# Reading a nanobody interface on a MoaD/ThiS family protein, one mutant at a time

The target is a MoaD/ThiS family protein from Bacillota, and the sequence below may be one domain of it. Proteins of this family are small and share a ubiquitin-like fold.

Target sequence: MAKVKFLPPLNQKTTKELFEIEADTLLELCLLLMEKFRLPNTLFFSPCGGLSKDIVILVNRRNAHTLKGLETDLNQDTEVLVMRYFVGG

The binder is a nanobody, a single antibody domain that usually grips its target through three loops, CDR1 to CDR3. Residues are numbered sequentially along each chain.

Starting nanobody: QVQLQQSGGGLVQAGGSLRLSCAASGRTSSIKATGWFRQAPGKEREFVGGIYTVLGYTTYADSVRGRFTISRDDAKATVYLQMNSLKPEDTAVYYCATTSRYRIRSHDSGLHIWGQGTQVTVSS

The predicted pose of the binder on its target:
């Protein structure tokens, strides 16, 4: 199970607690988070079918864009940090 | 609950194409992902690719990326595996599987419902 944490202000819409979730890839993690917290798919996914430019996901302290993006592998030692870029506010 | 019926397969020459089908029946609304796996004689079963119900995202093993394409027909509750540019090393029994969770790649999930398997043989 990967360990997941949301940062402010996103954690006000989701949870402030660290939690664990079973996912094999970042894509699966994003789908599970959408379901668990009733989040819009536009938070995680761009219209072109990749990770949204408005979200920052760090996988073991590295930005997912420098890894394999949505195909980035996860395991039980993986720490995932999820936050949003502010746009105009 | 969910039953899977596979079709397609057979013998084809290297460079050829085949299309496999995996038709689901029963409580298909519980399906969150459908995957394809294959097992060659004397080898462990390996993940080939999958499609997620949400948004239709697909994912593929590196060995088949660019050659295999997964698609679906929601009206028929059917998932297809289009295999192009086939190589002798693609010879295997191919299985489709569904899950009510988003973990389709995991080989140790007891939550997968499996199809019966179909033989694909690629001759040189």
């Amino acid at each position: 199970m990967a360990k997941v944490k949301f940062l402010p202000p996103l954690n006000q819409k989701t949870t402030k607690e660290l939690f664990e979730i079973e996912a094999d890839t970042l894509l699966e993690l994003c789908l599970l988070l959408m379901e668990k917290f009733r989040l819009p798919n536009t938070l995680f996914f761009s219209p072109c079918g990749g990770l949204s430019k408005d979200i920052v996901i760090l996988v073991n302290r590295r930005n997912a864009h420098t890894l394999k993006g949505l195909e980035t592998d996860l395991n039980q030692d993986t720490e995932v940090l999820v936050m949003r870029y502010f746009v105009g506010g | 609950q969910v039953q899977l019926q596979q079709s397609g397969g057979g013998l084809v020459q290297a460079g050829g194409s085949l299309r496999l089908s995996c038709a689901a029946s029963g409580r298909t609304s519980s399906i969150k992902a459908t995957g394809w796996f294959r097992q060659a004689p004397g080898k462990e079963r390996e993940f080939v690719g999958g499609i997620y119900t949400v948004l239709g995202y697909t994912t593929y093993a590196d060995s088949v990326r660019g050659r295999f394409t997964i698609s679906r027909d929601d009206a028929k509750a059917t998932v297809y595996l289009q295999m192009n540019s086939l190589k002798p090393e693609d010879t295997a029994v191919y299985y489709c599987a569904t899950t009510s969770r988003y973990r389709i790649r995991s080989h140790d999930s007891g939550l997968h419902i499996w199809g019966q398997g179909t033989q694909v043989t690629v001759s040189s």

Everything here about structure and binding is inferred by computation; none of it was observed in an experiment.

In the starting model, the nanobody sits on a target helix carrying L27, E28, L31, L32 and E35, and on the loops beside it. From CDR2, binder Y52 covers L27, E28 and L31 and hydrogen-bonds to E28, while V54, L55 and Y57 add nonpolar contacts, including L31 and F45. From CDR3, Y102 rests on L31, L32 and E35, and R103 forms salt bridges with E22 and D24. Binder K32, in CDR1, pairs with E35. The patch is thus greasy in the middle and acidic around it.

Each mutant below is compared with the parent, meaning the best design up to that point.

## 1. Positions 32, 102, 103 and 104

Does K32->H/Y102->L/R103->Y/I104->Q leave the predicted affinity intact?

In the parent, K32 pairs with target E35, Y102 lies on L31, L32 and E35, and R103 bridges to E22 and D24. I104 only grazes E28.

Result: No, predicted affinity drops sharply. The parent stays. The model cannot place this mutant reliably, so its new contacts are unknown. A likely factor is the loss of R103's positive charge beside two acids, though the four mutations cannot be separated.

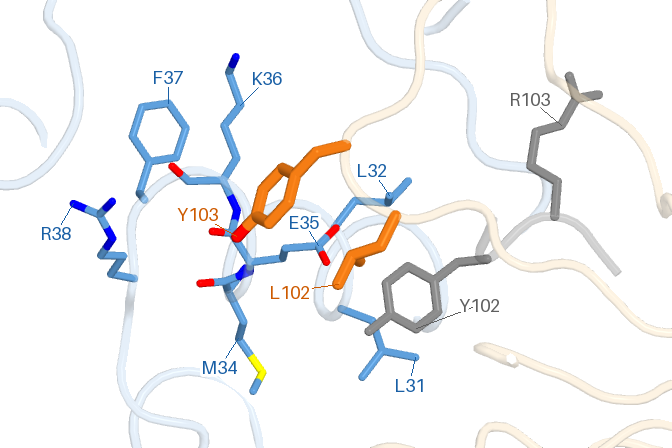
Binder mutations R103->Y and Y102->L (old side chains gray, new ones orange) near target residues L31, L32 and E35 (blue), laid onto the parent's pose. Dashes in these pictures mark polar contacts in a single prediction; some don't hold up in repeat predictions, and the text doesn't count them.

## 2. Positions 32, 100 and 102

What is the best estimate for K32->G/S100->T/Y102->G: does it strengthen, weaken or preserve binding?

K32 and Y102 have the contacts described above. S100 has no lasting contact with the target.

Result: It weakens binding, by this prediction. The parent stays. No dependable pose emerges. Glycine has no side chain, so the mutant probably gives up both the charge facing E35 and the aromatic cover over L31 and L32.

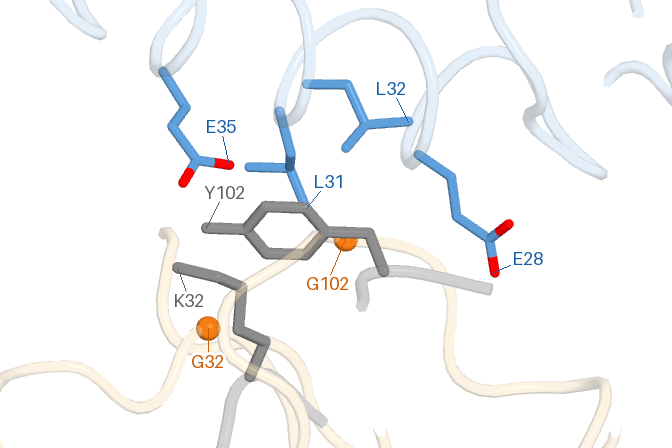
Binder mutations Y102->G and K32->G near target residues L31, L32 and E35.

## 3. Positions 102 and 106

Choose one label for Y102->H/S106->R: beneficial, detrimental or neutral.

Y102 covers target L31, L32 and E35. S106 only brushes D24.

Result: Beneficial, by prediction, and both mutations carry forward. H102 keeps its contact with L31 and L32 but loses the one with E35. R106 now lies against D24, R103 also reaches E28, and the backbone of I104 hydrogen-bonds to E28. The added positive charge beside D24 is a plausible source of the gain, but the two mutations were not tested apart.

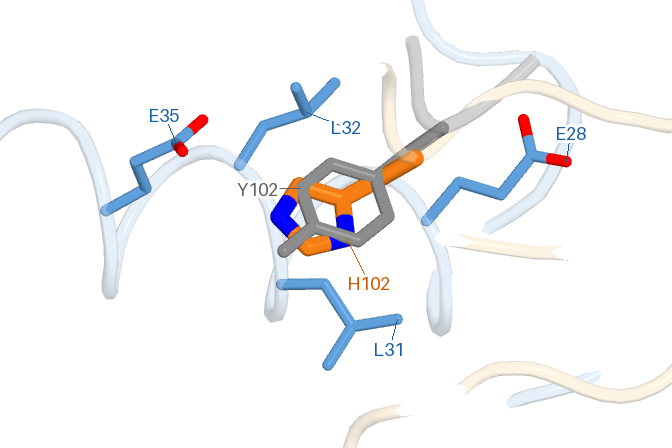
Binder mutation Y102->H near target residues L31, L32 and E35.

## 4. Positions 32, 103, 105 and 106

Would K32->Y/R103->T/R105->T/R106->A improve the predicted affinity of this binder?

All four parent residues are positively charged. K32 pairs with target E35, R103 with E22 and D24, and R106 lies on D24. R105 makes only light contact with D24, T25 and E28.

Result: No, predicted affinity drops sharply. The parent stays, and the mutant's pose is unresolved. Four positive charges vanish from an interface lined with acids, which probably matters more than any one of them.

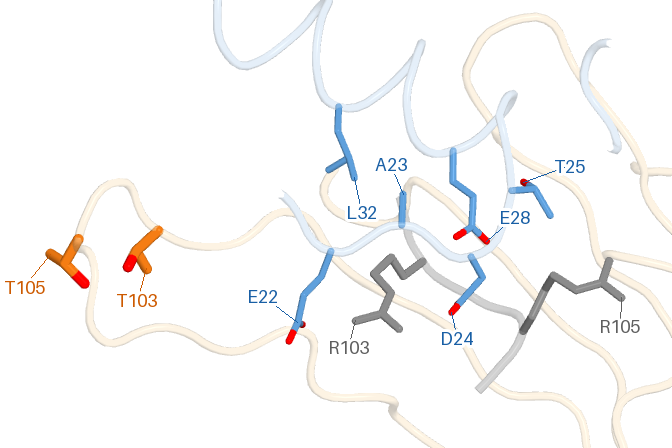
Binder mutations R103->T and R105->T near target residues E22, D24 and E28, laid onto the parent's pose.

## 5. Positions 100, 102, 104 and 112

Does S100->T/H102->G/I104->L/H112->N cost anything in predicted binding?

H102 rests on target L31 and L32, and the backbone of I104 hydrogen-bonds to E28. S100 and H112 have no stable target contact.

Result: Yes, binding is predicted to be lost. The parent stays. The pose is too uncertain to read contacts from. The likeliest culprit is H102->G, which removes a ring from the leucine surface, but that is not isolated here.

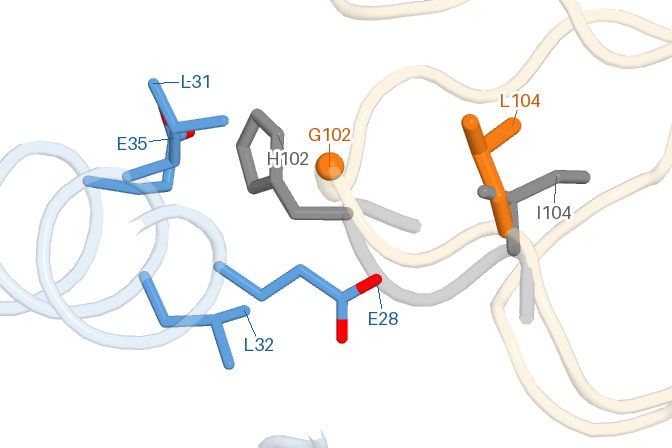
Binder mutations H102->G and I104->L near target residues E28, L31 and L32.

## 6. Positions 52, 103 and 106

Does Y52->I/R103->K/R106->K leave the predicted affinity intact?

Y52 covers target L27, E28 and L31 and hydrogen-bonds to E28. R103 and R106 engage the acids around D24.

Result: No, predicted affinity falls a long way. The parent stays, with no trustworthy pose for the mutant. Both lysines keep their positive charge, so charge alone does not rescue this combination. Isoleucine is greasy but cannot replace tyrosine's hydrogen bond to E28, a reasonable suspect.

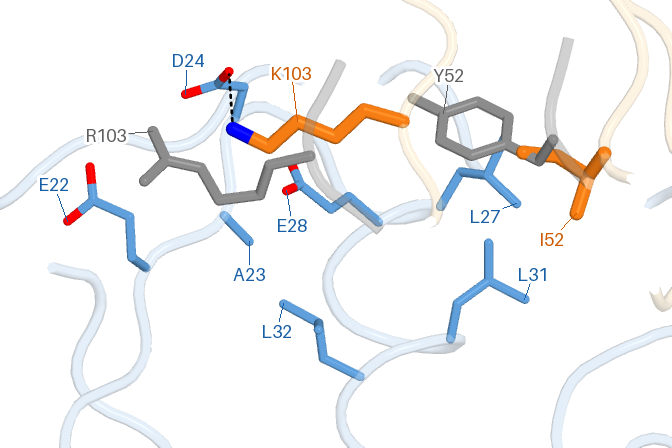
Binder mutations R103->K and Y52->I near target residues E22, D24, L27, E28 and L31.

## 7. Positions 57, 103 and 105

What is the best estimate for Y57->Q/R103->Y/R105->I: does it strengthen, weaken or preserve binding?

Y57 touches target L27, F45, G49 and L70 and hydrogen-bonds to the backbone of G50. R103 bridges to E22 and D24, and R105 skims D24, T25 and E28.

Result: It weakens binding greatly, by this prediction. The parent stays, and the mutant's contacts cannot be read with confidence. Swapping an aromatic ring for a polar chain and dropping two positive charges both run against the local chemistry.

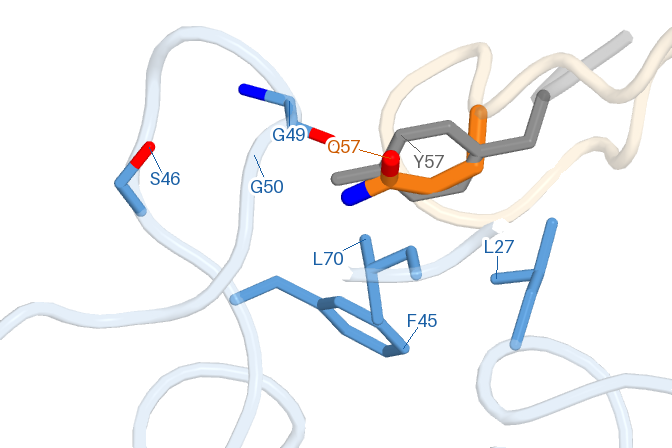
Binder mutation Y57->Q near target residues L27, F45, G49, G50 and L70.

## 8. Positions 53, 55 and 112

Choose one label for T53->V/L55->V/H112->L: beneficial, detrimental or neutral.

L55 rests on target F45. T53 and H112 have no firm target contact.

Result: Beneficial, by prediction, and all three mutations carry forward. V55 touches both L31 and F45, while positions 53 and 112 still make no firm contact. Nearby, Y57 trades its F45 contact and its bond to G50 for a hydrogen bond to E71. R103 reaches L32, and R105 settles on D24. The extra nonpolar contact at V55 may contribute, though the mutations remain unseparated.

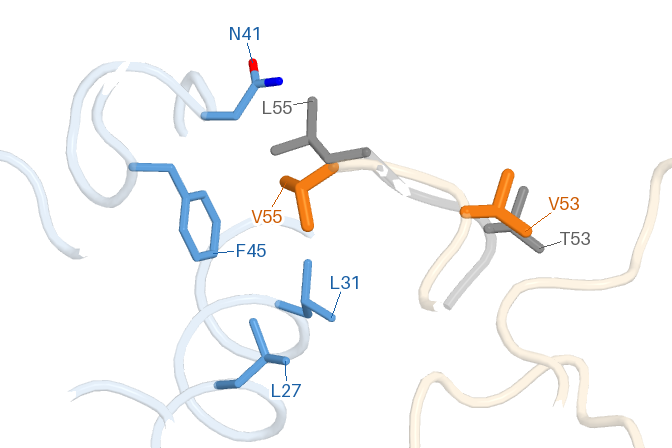
Binder mutations L55->V and T53->V near target residues L31 and F45.

## 9. Positions 55 and 103

Would V55->L/R103->S improve the predicted affinity of this binder?

V55 touches target L31 and F45. R103 contacts E22, E28 and L32 and forms a salt bridge with D24. The first mutation restores the starting leucine.

Result: No, predicted affinity drops. The parent stays. L55 keeps F45 but loses L31, and S103 merely grazes E22 and E28. Y57 swaps its bond to E71 for one to the backbone of G50. Serine is short and uncharged, so the lost salt bridge likely hurts.

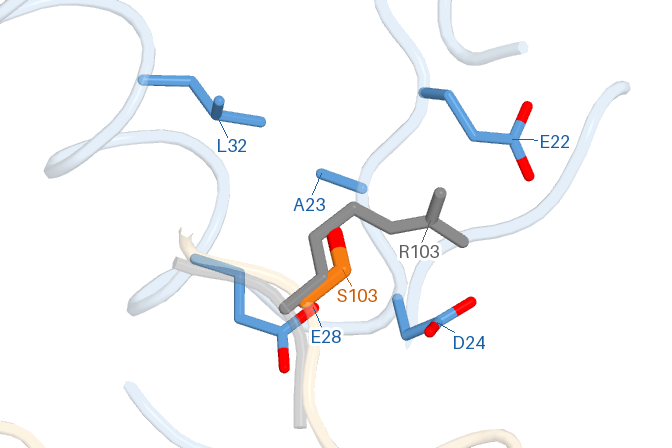
Binder mutation R103->S near target residues E22, D24, E28 and L32.

## 10. Positions 55, 57, 103 and 104

Does V55->R/Y57->L/R103->M/I104->L cost anything in predicted binding?

V55 touches target L31 and F45. Y57 touches L27, G49 and L70 and hydrogen-bonds to E71. R103 pairs with D24, and I104's backbone bonds to E28.

Result: Yes, a large loss is predicted. The parent stays. R55 gains hydrogen bonds to N41 and the backbone of S46, and R106 gains a salt bridge with E22. Yet L57 loses E71, L27 and L70, and M103 loses its salt bridge. L104 keeps the backbone bond. The new polar contacts apparently do not repay what an uncharged M103 and a hydroxyl-free L57 give up.

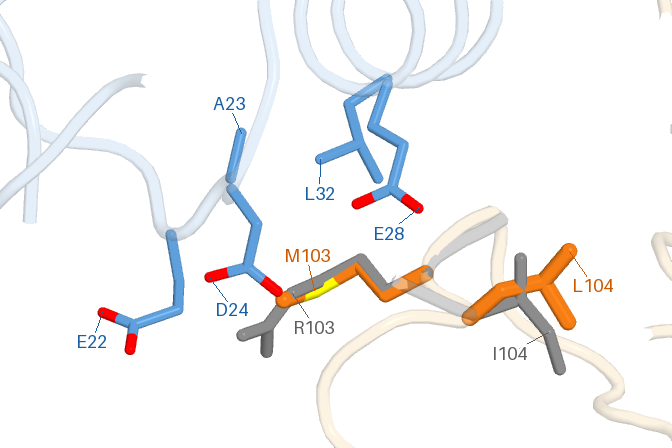
Binder mutations R103->M and I104->L near target residues E22, D24 and E28.

## 11. Positions 55, 57, 58 and 104

Does V55->T/Y57->F/T58->P/I104->L leave the predicted affinity intact?

V55, Y57 and I104 have the contacts just described. T58 only skims target E71.

Result: No, predicted affinity drops sharply. The parent stays. T55 loses L31, and F57 keeps only G49. The neighboring T59 loses its hydrogen bond to E71. Salt bridges from K32 to E35 and from D62 to K68 appear, but do not offset the damage. Phenylalanine lacks tyrosine's hydroxyl, which fits the lost bond from position 57 to E71.

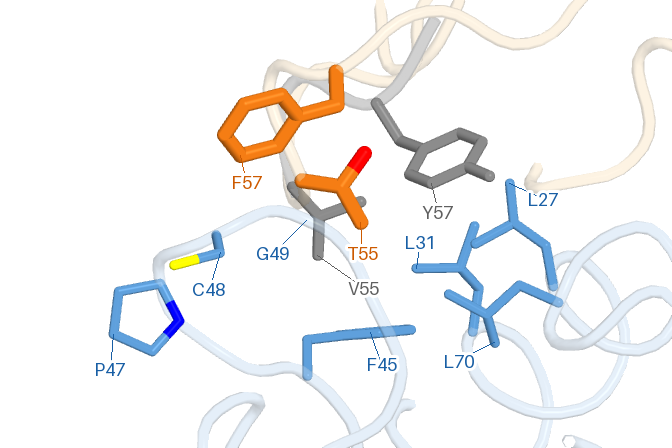
Binder mutations Y57->F and V55->T near target residues L27, L31, F45, G49 and L70.

## 12. Positions 55, 101, 102 and 104

What is the best estimate for V55->N/R101->L/H102->R/I104->Y: does it strengthen, weaken or preserve binding?

V55 touches target L31 and F45, H102 rests on L31 and L32, and I104's backbone bonds to E28. R101 barely meets L32.

Result: It weakens binding greatly, by this prediction. The parent stays, and the mutant's pose is unclear. Putting polar asparagine and charged arginine against nonpolar residues is a plausible cause.

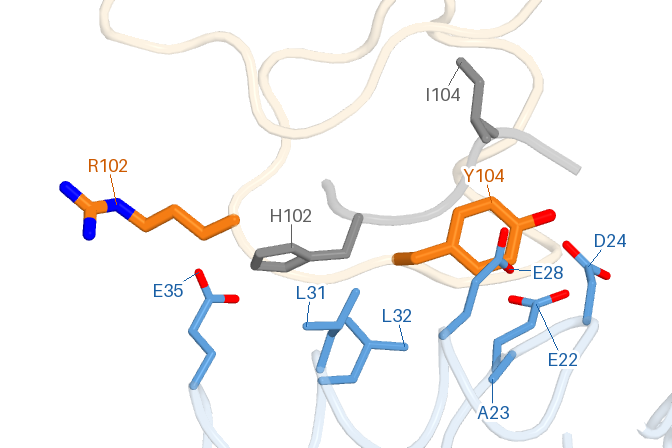
Binder mutations H102->R and I104->Y near target residues E28, L31, L32 and E35, laid onto the parent's pose.

## 13. Positions 52, 59, 105 and 106

Choose one label for Y52->N/T59->I/R105->F/R106->S: beneficial, detrimental or neutral.

Y52 covers target L27, E28 and L31 and bonds to E28, while T59 bonds to E71. R105 and R106 both lie on D24, and R105's backbone also bonds to E28.

Result: Strongly detrimental, by prediction. The parent stays, and no pose is convincing. The mutant loses an aromatic ring and two positive charges, and isoleucine cannot form T59's side-chain hydrogen bond.

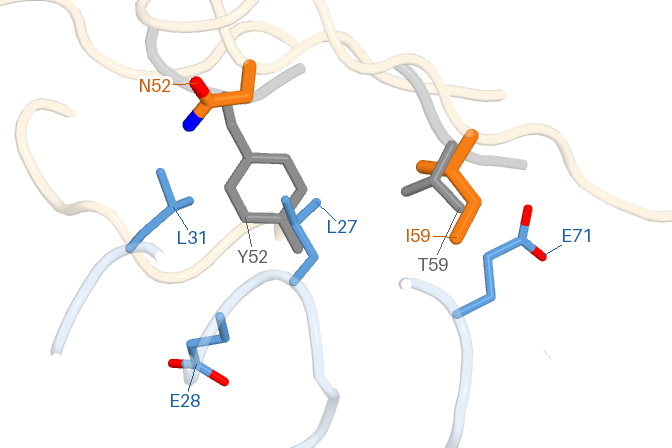
Binder mutations Y52->N and T59->I near target residues L27, E28, L31 and E71.

## 14. Positions 101, 105 and 106

Would R101->Y/R105->K/R106->M improve the predicted affinity of this binder?

R101 barely meets target L32. R105 lies on D24 and T25, with its backbone bonded to E28, and R106 lies on D24.

Result: No, predicted affinity drops sharply. The parent stays. K105 and M106 touch D24 only lightly, and the backbone bond to E28 is gone. K32 gains a salt bridge with E35, without rescuing the mutant. Uncharged methionine suits an acidic neighbor poorly; lysine keeps the charge but not the firm contact.

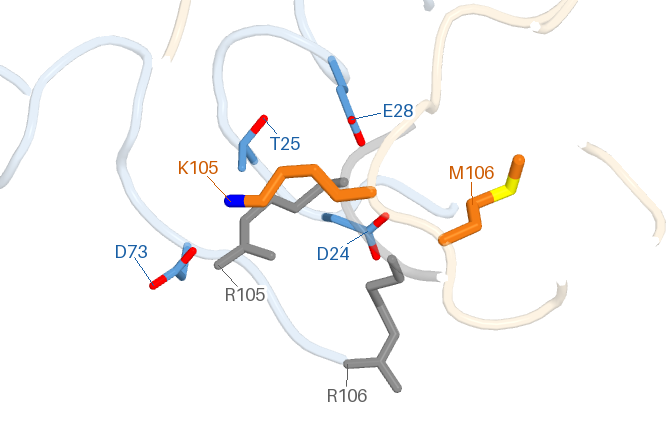
Binder mutations R105->K and R106->M near target residues D24, T25, E28 and D73.

## 15. Positions 56, 58, 99 and 111

Does G56->D/T58->L/T99->S/L111->D cost anything in predicted binding?

T58 skims target E71. The other three have no stable target contact.

Result: No, it gains binding, by prediction, and all four mutations carry forward. None of the new residues makes a firm contact either. Elsewhere, R106 gains a salt bridge with D24 and H102 loses L32. That salt bridge may help, but the contacts do not show how these mutations produce the gain.

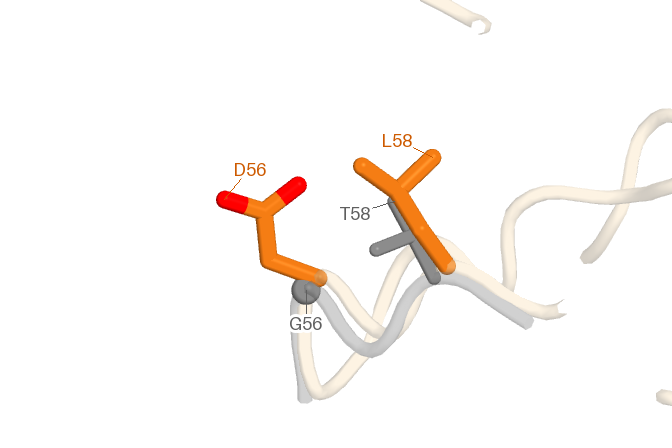
Binder mutations T58->L and G56->D, with no target residue close enough to be drawn.

## 16. Positions 52 and 104

Does Y52->Q/I104->K leave the predicted affinity intact?

Y52 covers target L27, E28 and L31 and bonds to E28. I104's backbone bonds to E28 as well.

Result: No, predicted affinity drops sharply. The parent stays, and the mutant has no reliable pose. Glutamine is polar but has no aromatic ring to cover the leucines, a likely weakness.

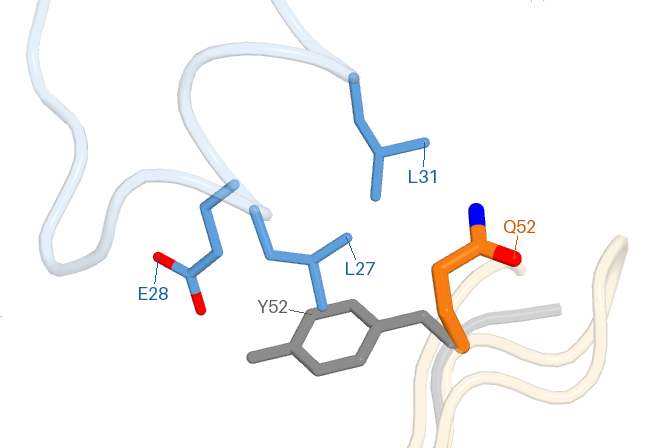
Binder mutation Y52->Q near target residues L27, E28 and L31, laid onto the parent's pose.

## The best design

The best design is the parent left standing after mutant 16, which combines the mutations from mutants 3, 8 and 15. Its predicted binding is far better than that of the start.

Final nanobody: QVQLQQSGGGLVQAGGSLRLSCAASGRTSSIKATGWFRQAPGKEREFVGGIYVVVDYLTYADSVRGRFTISRDDAKATVYLQMNSLKPEDTAVYYCATSSRHRIRRHDSGDLIWGQGTQVTVSS

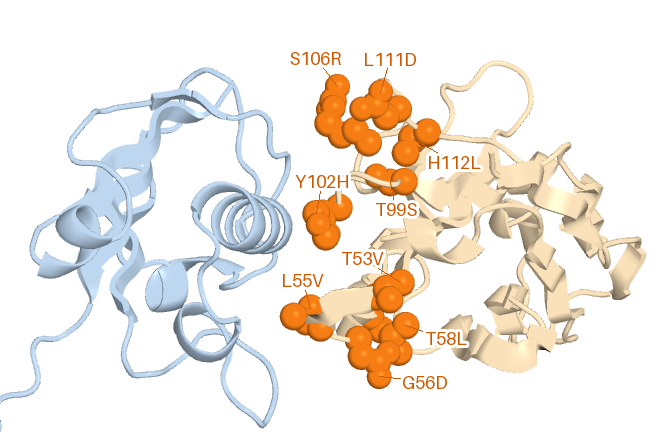
The whole final complex, with the target pale blue, the binder pale orange and the side chains that differ from the start shown as orange spheres.

## What this target wants from a binder

The predictions favor a binder that covers the leucines and answers the acids around them. Most mutations were tested in groups, so these lessons concern patterns, not proven single effects.

On the greasy side, binder Y52 meets L27 and L31 while bonding to E28. Isoleucine, asparagine and glutamine all appear there in much weaker mutants, so an aromatic residue that can also hydrogen-bond looks best. Y57 plays a similar role against L27, L70 and E71, and glutamine, leucine and phenylalanine all accompany large losses. At position 55, compact, nonpolar valine is favored; leucine, threonine, asparagine and arginine all come with losses. At 102, histidine sits in the best design, resting on L31 and bonding to E35, while glycine, leucine and arginine appear only in weaker mutants.

On the acidic side, the model favors arginine at 103, 105 and 106, facing E22, D24 and E28. Uncharged replacements always accompany losses, and so does lysine at each position, though never alone. T59 is worth keeping for its bond to E71.

Two positions stay open. K32 can pair with E35, but that contact is absent from the final interface and does not save weak mutants. I104 bonds through its backbone, and leucine can preserve that bond, so its side-chain preference is unsettled.

What to avoid, then, is stripping positive charge from CDR3, trading the CDR2 tyrosines for smaller or non-aromatic residues, and placing polar groups against L31 and F45.